User: What is the target, and where does the binder sit?

Reply: The target is an FMN reductase from the Terrabacteria group. An 89-residue helical minibinder is modelled against a site made mostly of loops. Wherever an effect on binding is described here, it is a prediction, since structures and outcomes alike are computed rather than measured.

User: The target sequence is: MSKLKIIVGTTRPTRNADRVTAWVQAAATSHGAFEVEVLDLRDWPLPFFAEHFGSVGDINDPTYSQPLVKAWNRAVKDADAYLVVTGEYNHSVPGVLKNAIDTVWLSHAFRNKPVAAVGYSAGIGGGIRSLEHLAQIMVETEAVPLRNTVVMPFITDAFDDTGQPTNPATSASLQVLLDDLAWWSTALERARAAGELVPGRMRLRDLTLKAQAAATRAS

The starting binder is: MKFKNAEDVLKFMEEYVFDDEADIEFLAFVLERMTPEQLEEFIERLEKILDITDKAEFYSAIKKILQEILGDRFDELTEEFIEKLRRER

Backbone model:
């Protein structure tokens, strides 16, 4: 089974994130492909990101400046896949979510792992802009953001008395998301086990030096 | 009636209710797909909730009215509009 971390990307007290997370957690658990843990940012009062090479100790085994930062990096790294539950603040991801992602530093915790997303909002947008921005952010971490997301408009009226979405297409979209996530997680687990590529910036540097040397020899 | 047509409703909602352009565009998308009878009912019901001052409560009331008038069409139009947003971005 893949280790799935559900990251809840808001800290303000709101019943919407709680209902969405409960629904997502239940569906992911019932899917059968995942060992599920919730990382709720309300339980992780991370400082504003301020780590640098002078604050981490050994860059190959960072201690970071604070135990909470180290604990966060360990908790996030101990995963095969991620599912981010988030609203949309000012057309983008909530600041606390961005800070939590920035705080994953030198552990490379997201690298070569799939990231799925569930967005919500009070109006029609369903968090769609936040999810688009999140995908771009996760590309930079060398994660694999997945195309098939859940977008939940009108979130205050989205659930029935049993905690299920009133729109059956919403439940179908979560099933699609979880199937994709399981497939990508299995594929990337095998790829990581077979050996990860050296980061692209390092490969680019090496290839550039070789090309420059070849050009110099030809002149 | 305070509103004569969909354009009056959209101007009111843009000026006083919606901060998000997507919500205005969605309401326009839905209203233009209503029958004249459905639009008249929507306007009548909208005028009865104008005293709601909390924006989240007002959004919920609008959604409820649209859902009751359109039935299953509401979810279909919502999904169609979200897919339009995905392709345009």

Each trial is compared with the parent, the best design so far. The first makes D23E and K63E. Binder D23 hydrogen-bonds to the backbone of target I124, while K63 lies against target F154 and D157 and bonds to the latter's backbone. What happens?

Reply: The variant is far inferior by the score and is dropped. It cannot be placed reliably on the target, so its contacts are unknown. Repulsion between E63 and target D157 is plausible, but either substitution could be responsible.

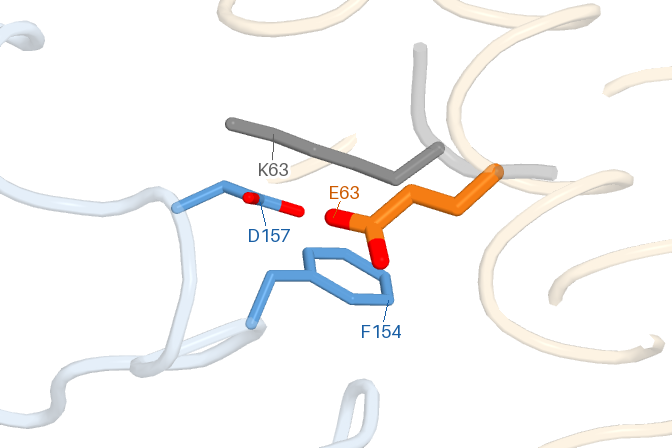
K63E is shown near target F154 and D157, with the old side chain gray, the new one orange and target residues blue. Here and below, any dashes link polar atoms that lie close in one sampled model; the description keeps to bonds found in a majority of the models.

User: What about A22L with K63I? Binder A22 only grazes target I124 and R129, and K63 has the contacts just described.

Reply: This pair is predicted to stabilize the complex and becomes the parent. L22 rests against target R129, while I63 keeps target F154 and gives up D157. Nonpolar contact may be worth more here than the lost hydrogen bond.

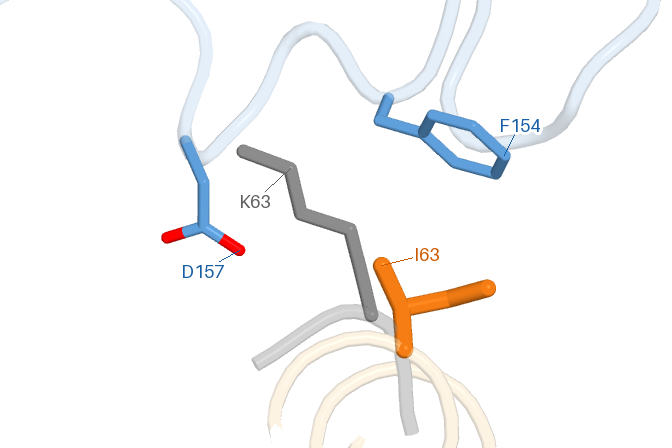
K63I is shown beside target F154 and D157.

User: Next come L22V and F26M. Binder L22 touches target R129, and F26 sits against target I124 and F154.

Reply: A large destabilization is predicted, so the parent stays. No dependable binding arrangement emerges, leaving it a guess that shortening one side chain and removing the other's ring spoils the nonpolar fit.

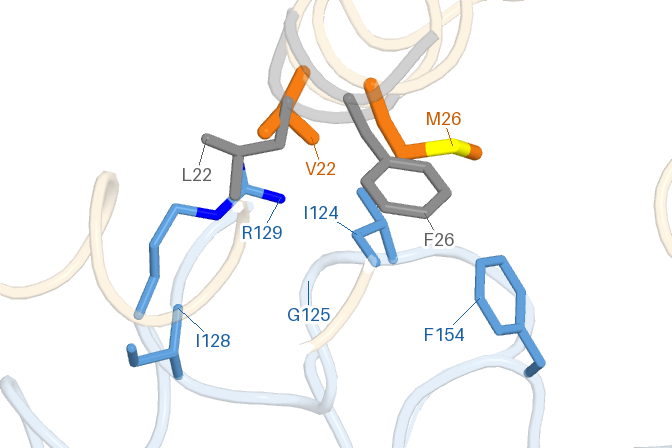
F26M and L22V appear with target I124, R129 and F154.

User: And S60E with I63A? Binder S60 brushes target D157, and I63 leans on target F154.

Reply: The result is inferior by the score and is not kept. A63 still reaches target F154, while E60 skims target T156 and D157. Alanine probably buries less surface, and glutamate brings negative charge near an aspartate.

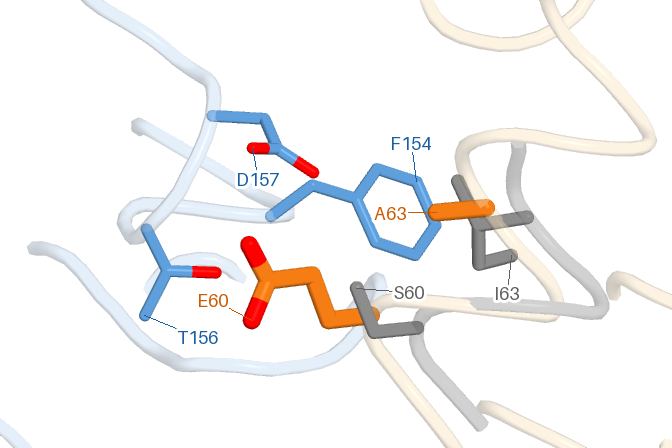
S60E and I63A appear with target F154, T156 and D157.

User: How do L22M and R86F fare? Binder L22 contacts target R129, while R86 hydrogen-bonds to target T149 but lies near the like-charged target R147.

Reply: They are expected to destabilize the complex, and the parent stands. M22 touches target I124 and R129, and F86 meets target I128. These nonpolar contacts may not repay the lost bonding to target T149.

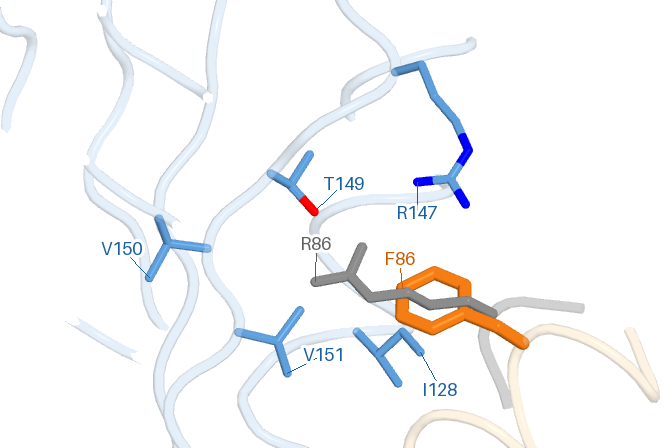
R86F is shown among target I128, R147 and T149.

User: What of Y59F and K64R? Binder Y59 lies against target G123 and F154, and K64 has no lasting target contact.

Reply: This design is superior by the score, and both substitutions carry forward. F59 retains the tyrosine's partners, and R64 forms a salt bridge with target D157. The hydroxyl seems dispensable and the bridge probably helps, though the effects are not separated.

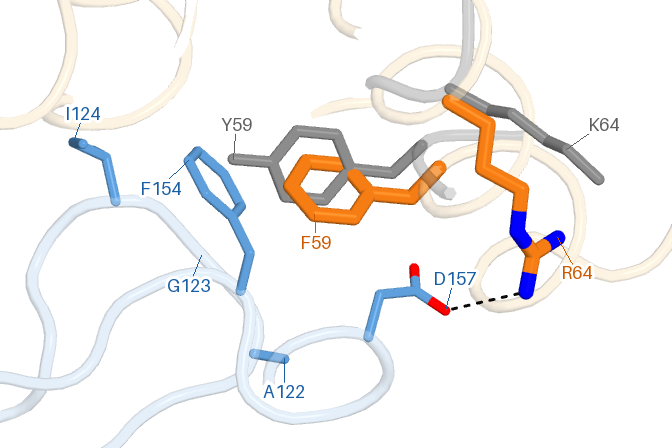
Y59F and K64R appear with target G123, F154 and D157.

User: Then S60N and D75Y? Binder S60 now lightly touches target T156, and D75 rests on target N167.

Reply: The prediction is a more stable complex, making this the parent. N60 settles against target T156. Y75 keeps target N167 and both contacts and hydrogen-bonds to target T166. The larger side chains appear to extend the interface.

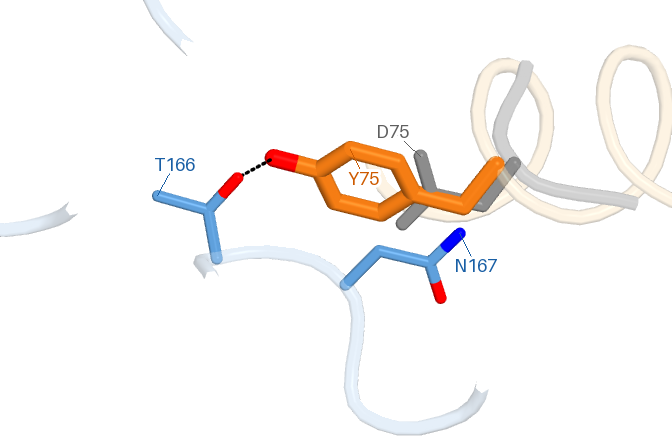
D75Y is shown beside target T166 and N167.

User: Consider E79R and I82F. Binder E79 hydrogen-bonds to target N167 and touches A169, while I82 nestles among target I124, V151 and P153.

Reply: By the score, this is far inferior, so it is discarded. R79 finds no steady partner, F82 exchanges target V151 for I128, and binder R86 loses its bond to target T149. The charge reversal may cost a polar anchor, and the bulky ring may shift the helix.

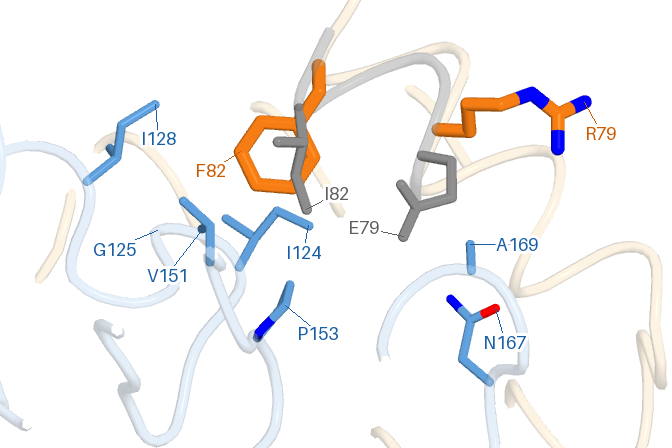
I82F and E79R appear with target I124, I128, V151, P153 and N167.

User: What about D23N with F26M? Binder D23 bonds to the backbone of target I124, and F26 covers target I124 and F154.

Reply: They are predicted to destabilize the complex greatly, and neither is kept. Both new residues preserve those contacts, so the local picture does not explain it. Elsewhere, binder Y75 and E79 lose their packing against target T166 and A169, respectively, perhaps because the binder sits differently.

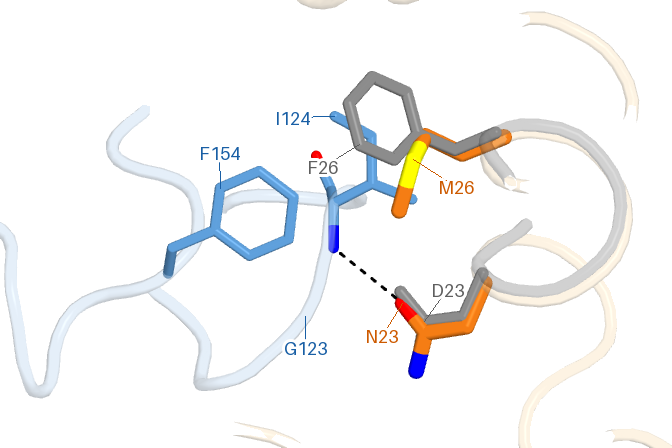
F26M and D23N appear with target G123, I124 and F154.

User: And F59L with N60Y? Binder F59 meets target G123 and F154, and N60 meets target T156.

Reply: The pair is inferior by the score, leaving the parent in place. Y60 spreads over target A122, F154, T156 and D157, bonding to the backbones of A122 and T156, but L59 merely grazes target A122. Losing the ring at 59 may outweigh the tyrosine's gains.

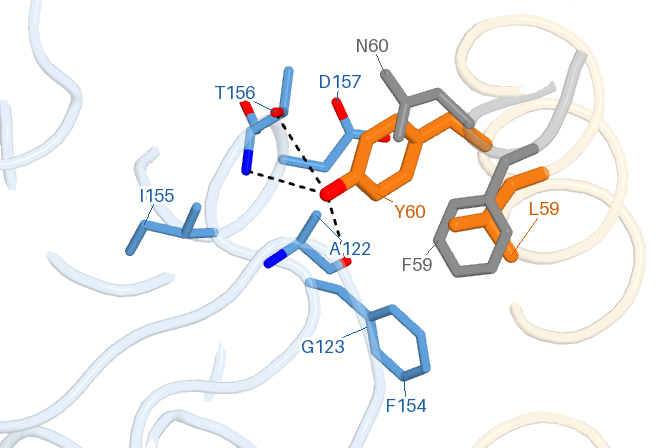
N60Y and F59L appear with target A122, G123, F154 and T156.

User: Next are F58L and Q67R. Neither binder residue touches the target consistently.

Reply: Together they are superior by the score and give the new parent. L58 stays off the target, and R67 just reaches target D157. Attraction to that acid or a change within the binder could contribute, but the contacts explain little.

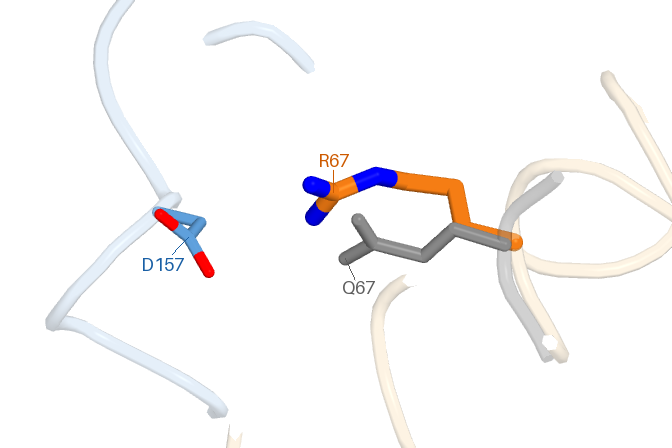
Q67R is shown near target D157.

User: How about F59L with R86K? Binder F59 lies on target G123 and F154, and R86 hydrogen-bonds to target T149.

Reply: The modelled complex is strongly destabilized, so both are rejected. L59 only brushes target A122 and G123, while K86 loses the bond and sits near positive target R147. Binder N60 and R67 gain polar contacts, but N60, T78 and L85 lose packing. Both F59L variants fall behind, suggesting the ring matters, although lysine may share the blame.

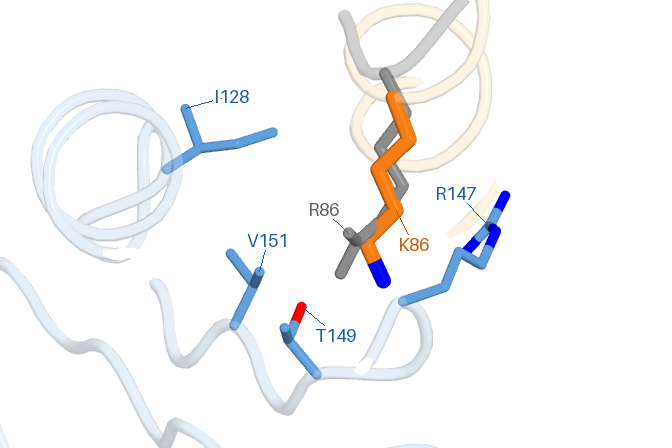
R86K is shown among target I128, R147, T149 and V151.

User: What follows from L22N and F74V? Binder L22 rests on target R129, and F74 on target F154.

Reply: The design is far inferior by the score and is set aside. N22 scarcely reaches target I124 and R129, and V74 loses steady contact. Binder N60 and L85 also lose packing, and R89 approaches the like-charged target R129. Reduced nonpolar coverage is a likely cause.

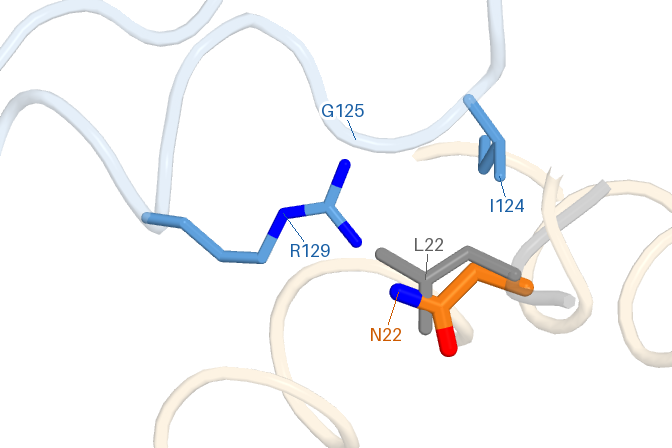
L22N is shown with target I124, G125 and R129.

User: And L22S with I63K? Binder L22 again contacts target R129, and I63 contacts target F154.

Reply: Predicted stability drops sharply, and the parent is retained. S22 only skims target I124, G125 and R129. K63 keeps target F154 and makes a salt bridge and backbone hydrogen bond with target D157, but binder R64 loses its own bridge and N60 its packing. Lysine may simply displace R64, while serine offers little nonpolar surface.

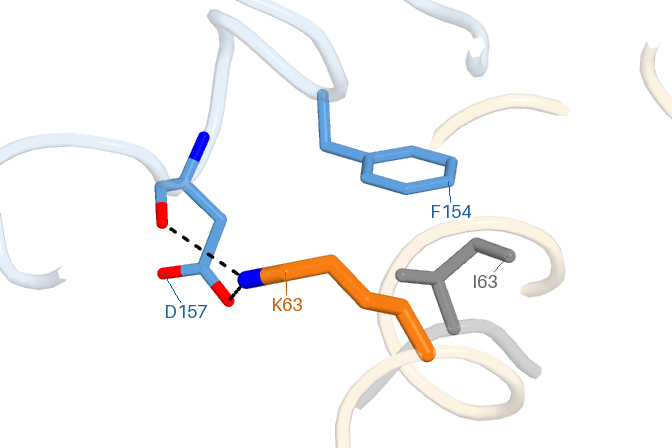
I63K is shown beside target F154 and D157.

User: What about R67Q and Y75E? Binder R67 grazes target D157, while Y75 lies across target T166 and N167, hydrogen-bonding to the former.

Reply: This variant is inferior by the score and goes no further. Q67 has no steady contact, E75 keeps only target N167, and binder E79 loses target A169. Losing target T166 could matter, as could the more negative charge.

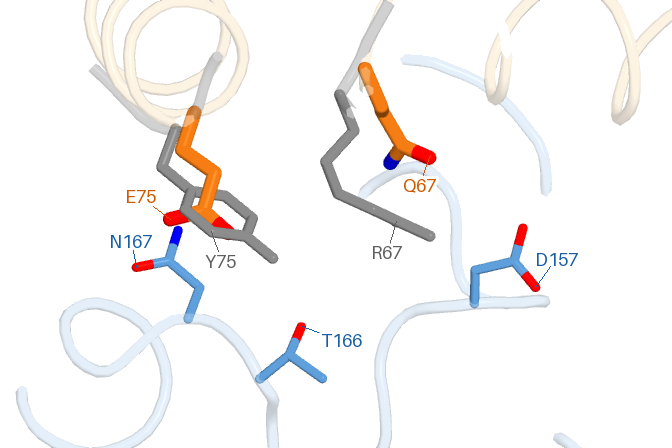
Y75E and R67Q appear with target D157, T166 and N167.

User: And Y75F with T78I? Binder Y75 has those same contacts, and T78 touches target I124 and P153.

Reply: The score is essentially unchanged, so the parent stays. F75 keeps target T166 and N167 without the hydrogen bond, I78 meets target I124 and F154, and binder R67 gains a bond to the backbone of target D157. The ring at 75 may matter more than its hydroxyl, unless the changes offset each other.

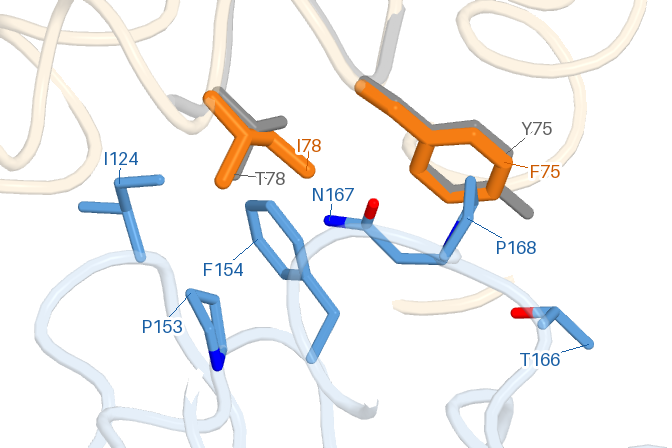
T78I and Y75F appear with target I124, P153, F154, T166 and N167.

User: Which design is best overall?

Reply: It carries A22L, F58L, Y59F, S60N, K63I, K64R, Q67R and D75Y. It is far superior to the start by the score, with a confidently predicted interface. Its sequence is: MKFKNAEDVLKFMEEYVFDDELDIEFLAFVLERMTPEQLEEFIERLEKILDITDKAELFNAIIRILREILGDRFYELTEEFIEKLRRER

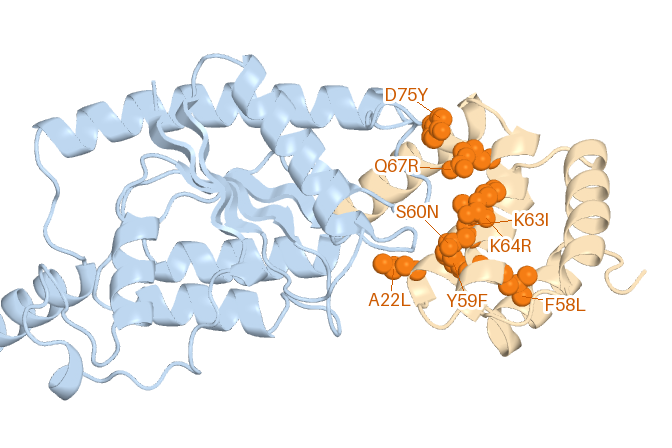
The whole final complex shows the target in pale blue, the binder in pale orange and side chains differing from the start as orange spheres.

User: What does this target want from a binder?

Reply: The predictions favor nonpolar coverage of target I124 and F154. Binder F26 spans both, F59, I63 and F74 surround F154, and T78, F81 and I82 meet I124. Nearby, they favor leucine at binder position 22 against target R129, and an aromatic ring at 75 over target T166 and N167.

Polar partners complete the modelled interface: binder D20 with target R129, D23 with the backbone of target I124, N60 with target T156, R64 with target D157, E79 with target N167, and R86 with target T149.

The predictions disfavor designs that remove the rings at binder positions 26, 59 or 74, put small or polar residues at 22, place acids near target D157, reverse the charge at 79, enlarge 82, or replace D23 or R86. Because the substitutions come in pairs, each single-position preference remains an inference.